A tryptophan on an alanine-rich helix is the most distinctive residue at this site on the target, a PemK/MazF family toxin of a type II toxin-antitoxin system from the Terrabacteria group. The binder was a 114-residue nanobody. All structures and binding effects described here were computed, and none is an experimental finding.

Target sequence: MTRGEIWLAEVGRKARPVLILTRREVIDVRRFVTVAEITTSIRGLAAEVELDHGELGLDRPSVVNCDGLHTVAHTSLTRRVGVVDGATMAAVCWAVSYALGC

Starting nanobody: QVQLVESGGGLVQAGGSLRLSCAASGSISGAYGWGWYRQAPGKQRELVAAIFRDGDPAYADSVKGRFTLSRDNAKNTVYLQMNSLKPEDTAVYYCNVRKDEQYWGQGTQVTVSS

Numbering is sequential along each chain, with no antibody scheme, and residues are the binder's unless assigned to the target. Each mutant was made from, and compared with, the best design so far, called the parent. The first parent could not be placed on the target with confidence.

## Mutant 1: Lys99Ile

With Lys99Ile, predicted binding held steady. Exchanging a positive charge in CDR3 for a branched hydrocarbon left the pose uncertain, and the parent was kept.

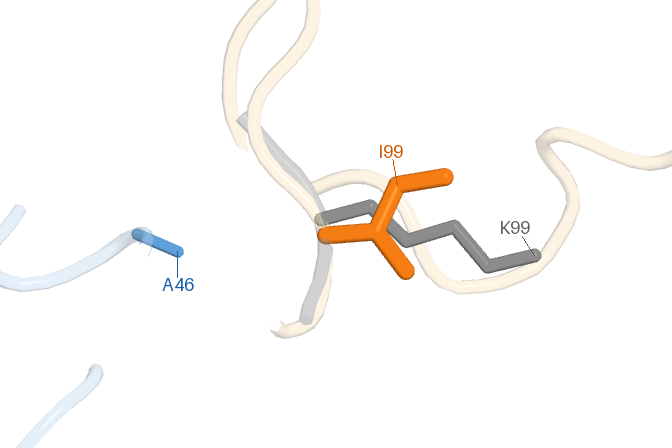
Lys99Ile near target Ala46, with the old side chain gray, the new one orange and target residues blue. The close-ups each come from a single predicted structure, whose polar contacts are dashed; the text goes by what most predictions agree on, which may be fewer bonds.

## Mutant 2: Tyr32Ala/Ala58Tyr/Arg98Ser

In a word, the prediction for Tyr32Ala/Ala58Tyr/Arg98Ser was worse. All three CDRs changed at once, and without a reliable pose no single substitution could be blamed.

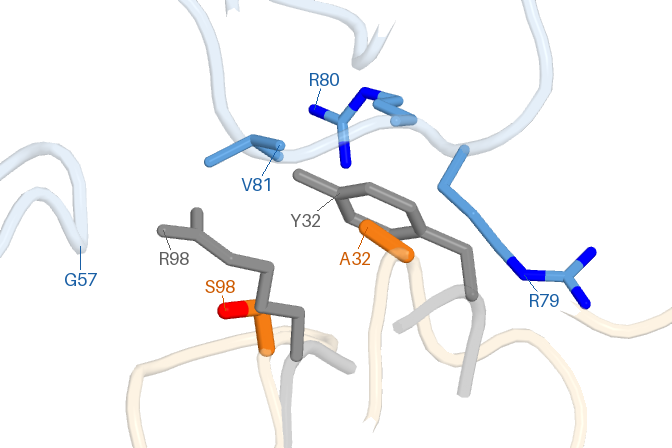
Tyr32Ala and Arg98Ser near target Gly57, Arg79, Arg80 and Val81, with the old binder laid onto the new pose.

## Mutant 3: Tyr32Phe/Lys99Pro

The Tyr32Phe/Lys99Pro mutant showed poorer predicted binding. It removed a hydroxyl from CDR1 and constrained the CDR3 backbone, but yielded no trustworthy contacts to explain the decline.

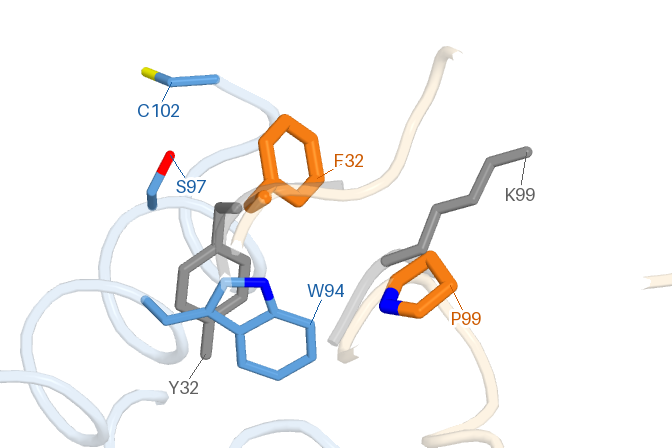
Tyr32Phe/Lys99Pro near target Trp94, Ser97 and Cys102, with the old binder laid onto the new pose.

## Mutant 4: Phe52Arg/Gly55Pro

For Phe52Arg/Gly55Pro, the computed verdict was weakened binding. CDR2 gained a charge and traded a flexible glycine for a rigid proline. The placement remained too doubtful to reveal a cause.

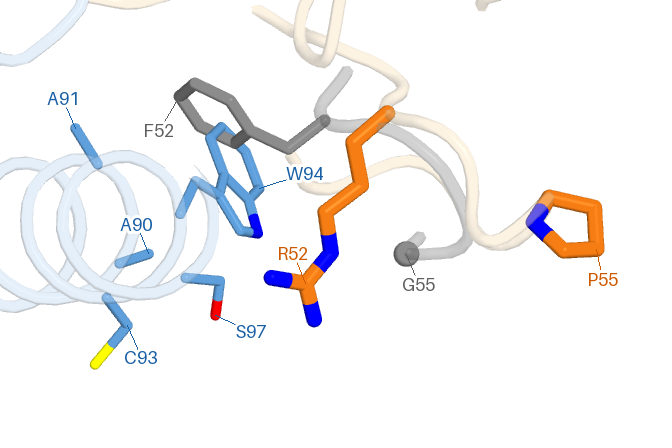
Phe52Arg/Gly55Pro near target Ala90, Ala91 and Trp94.

## Mutant 5: Gly55Phe/Asp100Ile/Gln102Lys

With Gly55Phe/Asp100Ile/Gln102Lys, predicted binding deteriorated. New hydrophobic groups in CDR2 and CDR3, plus a lysine, did not settle the pose. The starting design remained the parent.

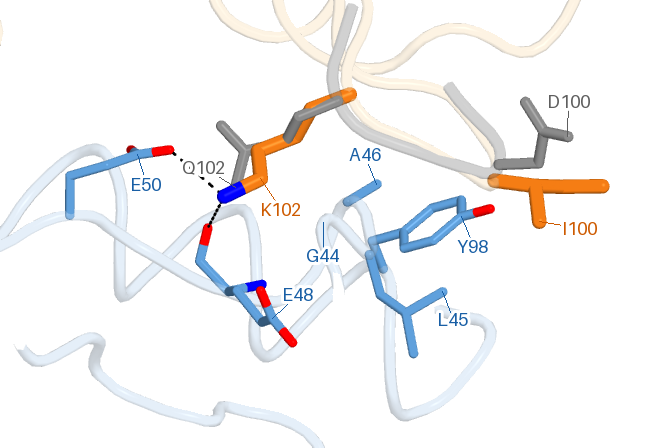
Asp100Ile and Gln102Lys near target Gly44, Ala46, Glu48 and Tyr98.

## Mutant 6: Tyr32Phe

Tyr32Phe alone came out better in the prediction and became the parent. A confident pose appeared, with Phe32 in CDR1 nestled against target Ala46, Trp94, Ala95 and Tyr98. This largely nonpolar patch probably suited a ring with no hydroxyl to bury. Mutant 3 differed from this one only by Lys99Pro, which implicated the proline in that earlier decline.

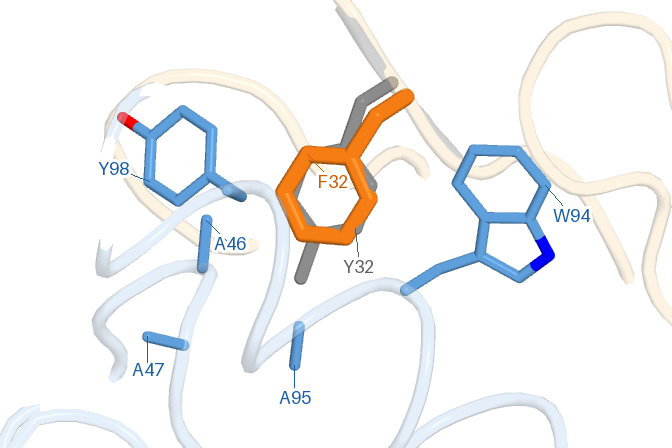
Tyr32Phe among target Ala46, Trp94, Ala95 and Tyr98.

## Mutant 7: Ala50Val

The Ala50Val mutant showed essentially unchanged predicted binding and was set aside. Ala50 in CDR2 had made no consistent contact, and valine only grazed target Ala87. Meanwhile, Phe32 lost its packing with target Trp94 and Ala95, and Phe52 with target Ala90.

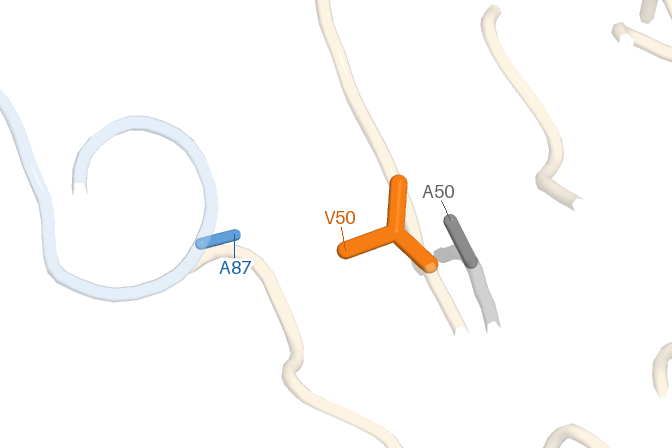
Ala50Val beside target Ala87.

## Mutant 8: Phe32Ser/Phe52Met

For Phe32Ser/Phe52Met, the computed verdict was greatly weakened binding. Phe32 had covered its nonpolar patch, while Phe52 had rested on target Ala90, Ala91 and Trp94. Without both rings, the pose became unreliable. A small, polar serine was plausibly a poor replacement for Phe32, though its effect was not isolated.

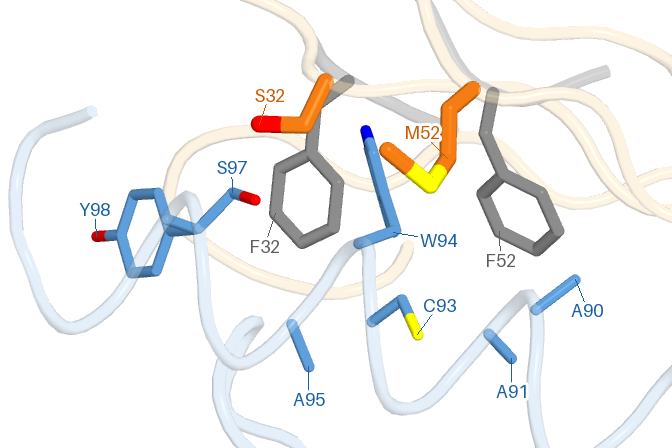
Phe32Ser/Phe52Met near target Ala90, Ala91, Trp94, Ala95 and Tyr98.

## Mutant 9: Asp100Asn

With Asp100Asn, predicted binding stayed level, and the parent was retained. Both residues formed the same backbone-to-backbone hydrogen bond from CDR3 to target Ala46. Such a bond needs no particular side chain, which may explain why the charge was dispensable.

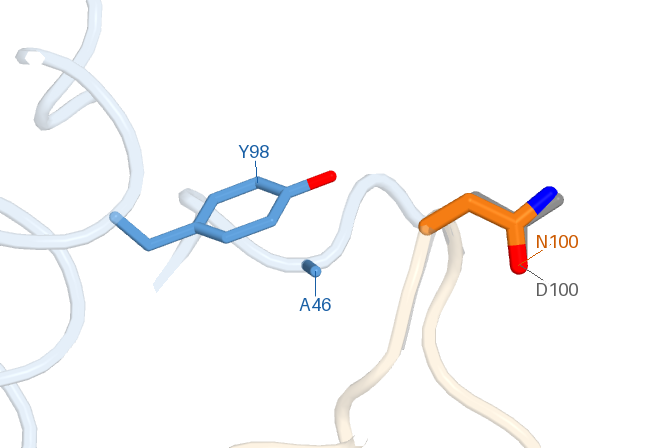
Asp100Asn near target Ala46 and Tyr98.

## Mutant 10: Arg53Tyr/Asp100Ser

The prediction for Arg53Tyr/Asp100Ser was far worse. Arg53 in CDR2 had lain against target Trp94 and hydrogen-bonded to the backbone of target Cys102, and the mutant had no dependable pose. Since Asp100 bonded through its backbone, the arginine seemed the likelier loss, but neither substitution was tested alone.

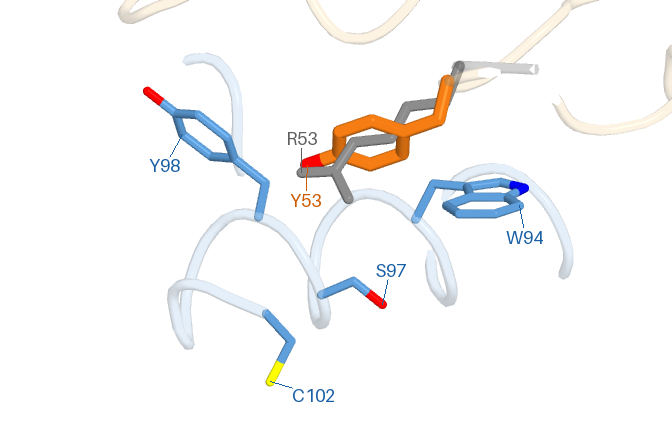
Arg53Tyr near target Trp94, Ser97, Tyr98 and Cys102.

## Mutant 11: Phe52Asn

The Phe52Asn mutant showed better predicted binding and became the parent. Asparagine kept the contact with target Trp94 but gave up those with target Ala90 and Ala91. Ala50 now reached that tryptophan, while Arg53 stopped packing on it. A smaller residue may have let CDR2 settle more comfortably against the helix.

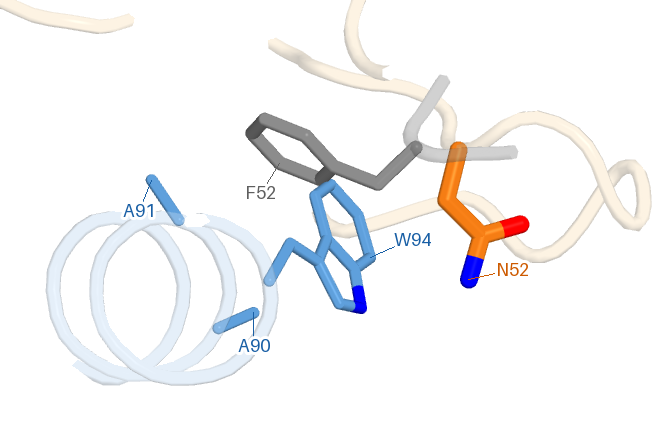
Phe52Asn beside target Ala90, Ala91 and Trp94.

## Mutant 12: Ala50Ile/Asp100Arg

For Ala50Ile/Asp100Arg, the computed verdict was no real change, so neither was kept. Isoleucine met target Trp94 as alanine had, and Arg98 gained packing on target Ala46. The backbone bond from position 100 to that same alanine survived even a reversal of charge.

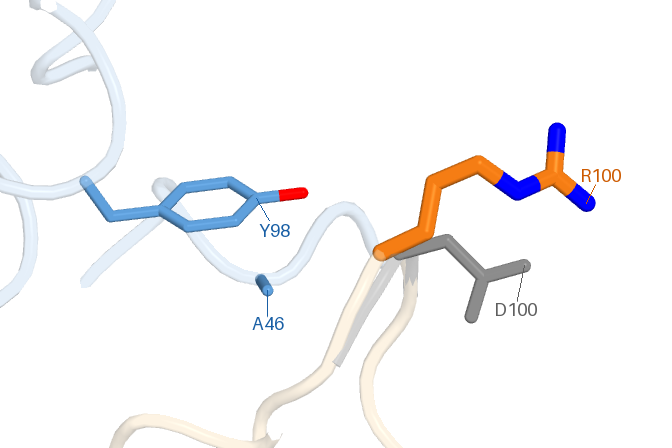
Asp100Arg near target Ala46 and Tyr98.

## Mutant 13: Arg98Gly

With Arg98Gly, predicted binding deteriorated sharply. Arg98 in CDR3 had hydrogen-bonded to the backbone of target Ala46 and Glu48, and with glycine the pose was no longer credible. Removing the whole side chain may have both emptied this spot and loosened the loop.

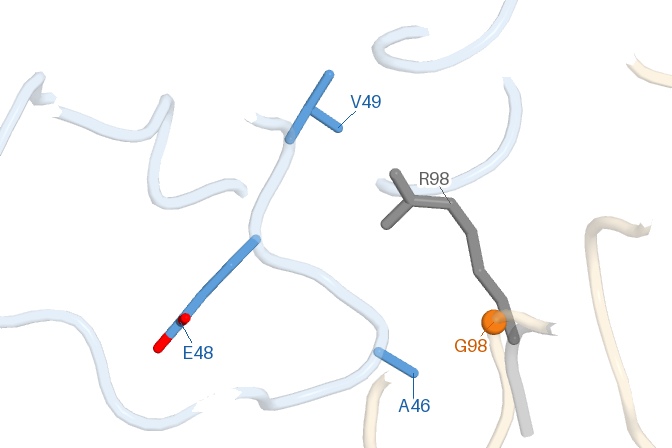
Arg98Gly near target Ala46, Glu48 and Val49, with the mutant laid onto the parent's pose.

## Mutant 14: Gly33Met/Ala50Val/Lys99Ile

Gly33Met/Ala50Val/Lys99Ile was, in a word, better by prediction, and all three were carried forward. Where Gly33 in CDR1 had made no lasting contact, methionine lay against target Ala91 and Trp94. Position 50 still touched that tryptophan, position 99 kept its backbone hydrogen bond to target Tyr98, and Arg98 gained packing on target Ala46.

Ala50Val and Lys99Ile had each been neutral in earlier parents. That made the methionine's added nonpolar surface an attractive explanation, though an unproven one.

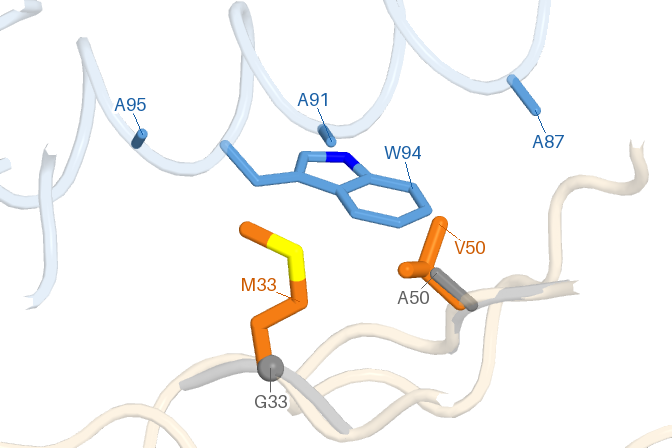
Gly33Met and Ala50Val near target Ala87, Ala91, Trp94 and Ala95.

## Mutant 15: Pro57Thr/Arg98Val

The Pro57Thr/Arg98Val mutant showed better predicted binding and became the parent. Thr57 in CDR2, like the proline, only brushed target Trp94, but neighboring Asp56 now packed against it. Val98 kept the packing on target Ala46 without arginine's hydrogen bonds. Ile99 lost its bond to target Tyr98, and framework Glu46 came close to the like-charged target Asp52.

These contacts did not readily explain the gain, and neither substitution could be credited alone. Set beside Arg98Gly, the result suggested that some bulk at position 98 mattered more than arginine's bonds.

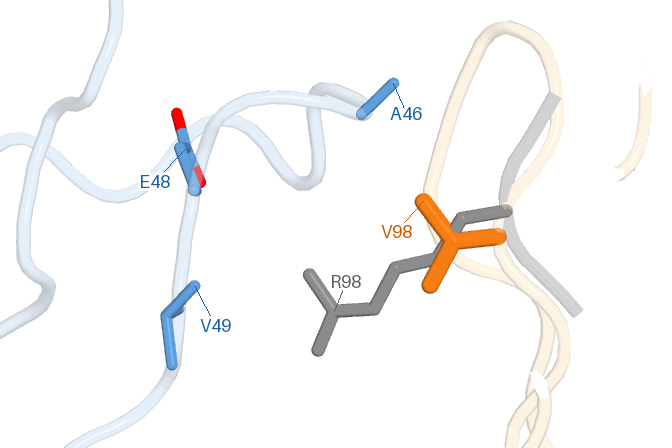
Arg98Val near target Ala46, Glu48 and Val49.

## Mutant 16: Glu101Ser

For Glu101Ser, the computed verdict was about the same binding, and the parent stood. Both CDR3 residues merely skimmed target Gly44, Leu45 and Ala46, suggesting a peripheral position. Gln102 gained a hydrogen bond to the backbone of target Ala46, with no evident benefit.

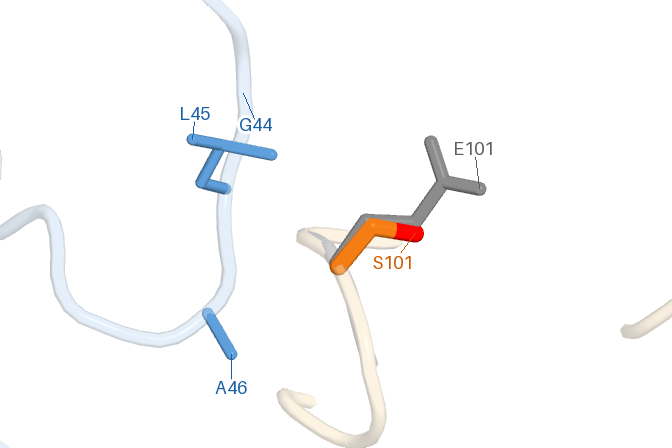
Glu101Ser beside target Gly44, Leu45 and Ala46.

## Mutant 17: Val50Ala/Ile99Leu

With Val50Ala/Ile99Leu, predicted binding deteriorated, and the pair was dropped. Alanine scarcely reached target Trp94, where valine had packed, while leucine stayed as marginal to target Ala46 and Tyr98 as isoleucine had been. Asp56 lost the tryptophan, and Asp100 lost its backbone bond. Framework Gln44 exchanged a hydrogen bond to target Gly54 for packing on target Asp52. The scattered changes hinted at a shifted fit, which either substitution could have caused.

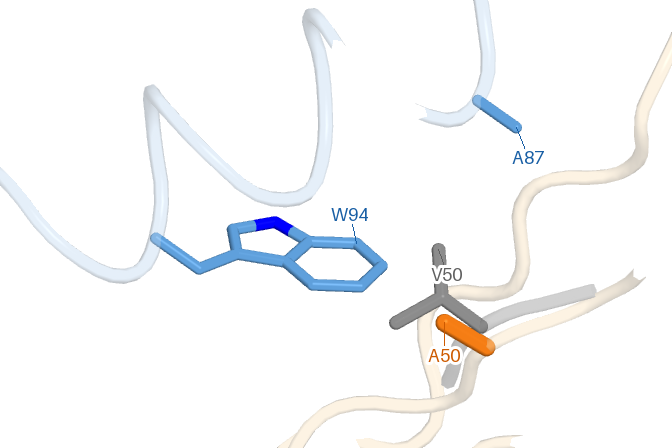
Val50Ala near target Ala87 and Trp94.

## Mutant 18: Asp100Tyr/Gln102Lys

The prediction for Asp100Tyr/Gln102Lys was worse, so the parent was kept. Tyr100 preserved the backbone bond to target Ala46. Lys102 in CDR3 retained hydrogen bonds to the backbone of target Gly44 and Glu48, but lost glutamine's packing on target Gly44 and its bond to the backbone of target Leu45. An amide, able both to donate and to accept hydrogen bonds, may fit this loop better, although the tyrosine could also have contributed.

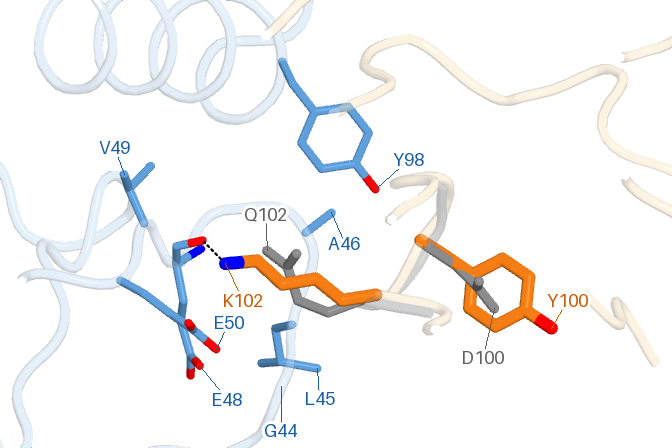
Asp100Tyr/Gln102Lys near target Gly44, Leu45, Ala46, Glu48 and Tyr98.

## The resulting design

The best design was mutant 15, which carried Tyr32Phe/Gly33Met/Ala50Val/Phe52Asn/Pro57Thr/Arg98Val/Lys99Ile. It had a confident modelled interface and far better predicted binding than the start.

Final nanobody: QVQLVESGGGLVQAGGSLRLSCAASGSISGAFMWGWYRQAPGKQRELVAVINRDGDTAYADSVKGRFTLSRDNAKNTVYLQMNSLKPEDTAVYYCNVVIDEQYWGQGTQVTVSS

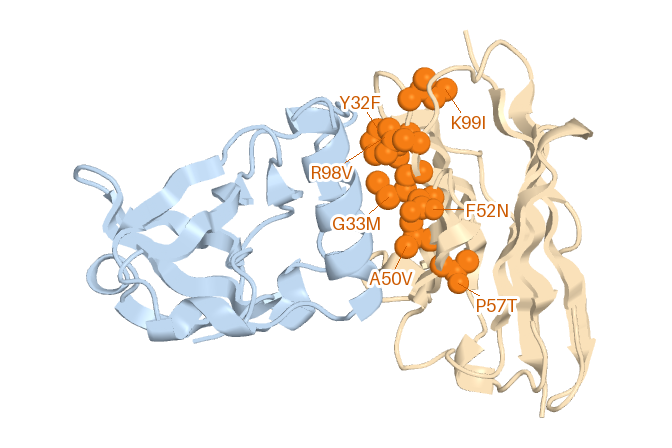
The whole final complex, with the target pale blue, the binder pale orange and side chains that differ from the start as orange spheres.

## What this target wants

The predictions favored surrounding target Trp94 with Phe32, Met33, Val50, Asn52 and Asp56. The clearest preferences, each shown by a single substitution, were phenylalanine over tyrosine at 32 and compact asparagine over phenylalanine at 52. Methionine at 33 and valine at 50 added nonpolar surface, but improved the prediction only as part of a group.

Along the target stretch from Gly44 to Glu48, the models favored a side chain able to pack at 98, such as valine, and the hydrogen bonds of Gln102. Position 100 worked through its backbone and tolerated asparagine or arginine, while 101 accepted serine.

Unchanged framework residues completed the modelled interface. Gln44 hydrogen-bonded to target His53 and Gly54, and Leu47 lay on target Ala87. Arg45 formed a salt bridge with target Glu50, against which Trp104 also packed. The closeness of Glu46 to target Asp52 remained a possible, untested liability.

The predictions argued against glycine at 98 and proline at 99. Less certainly, because they were tested only in combinations, they also disfavored small residues at 32, tyrosine in place of Arg53, and lysine at 102.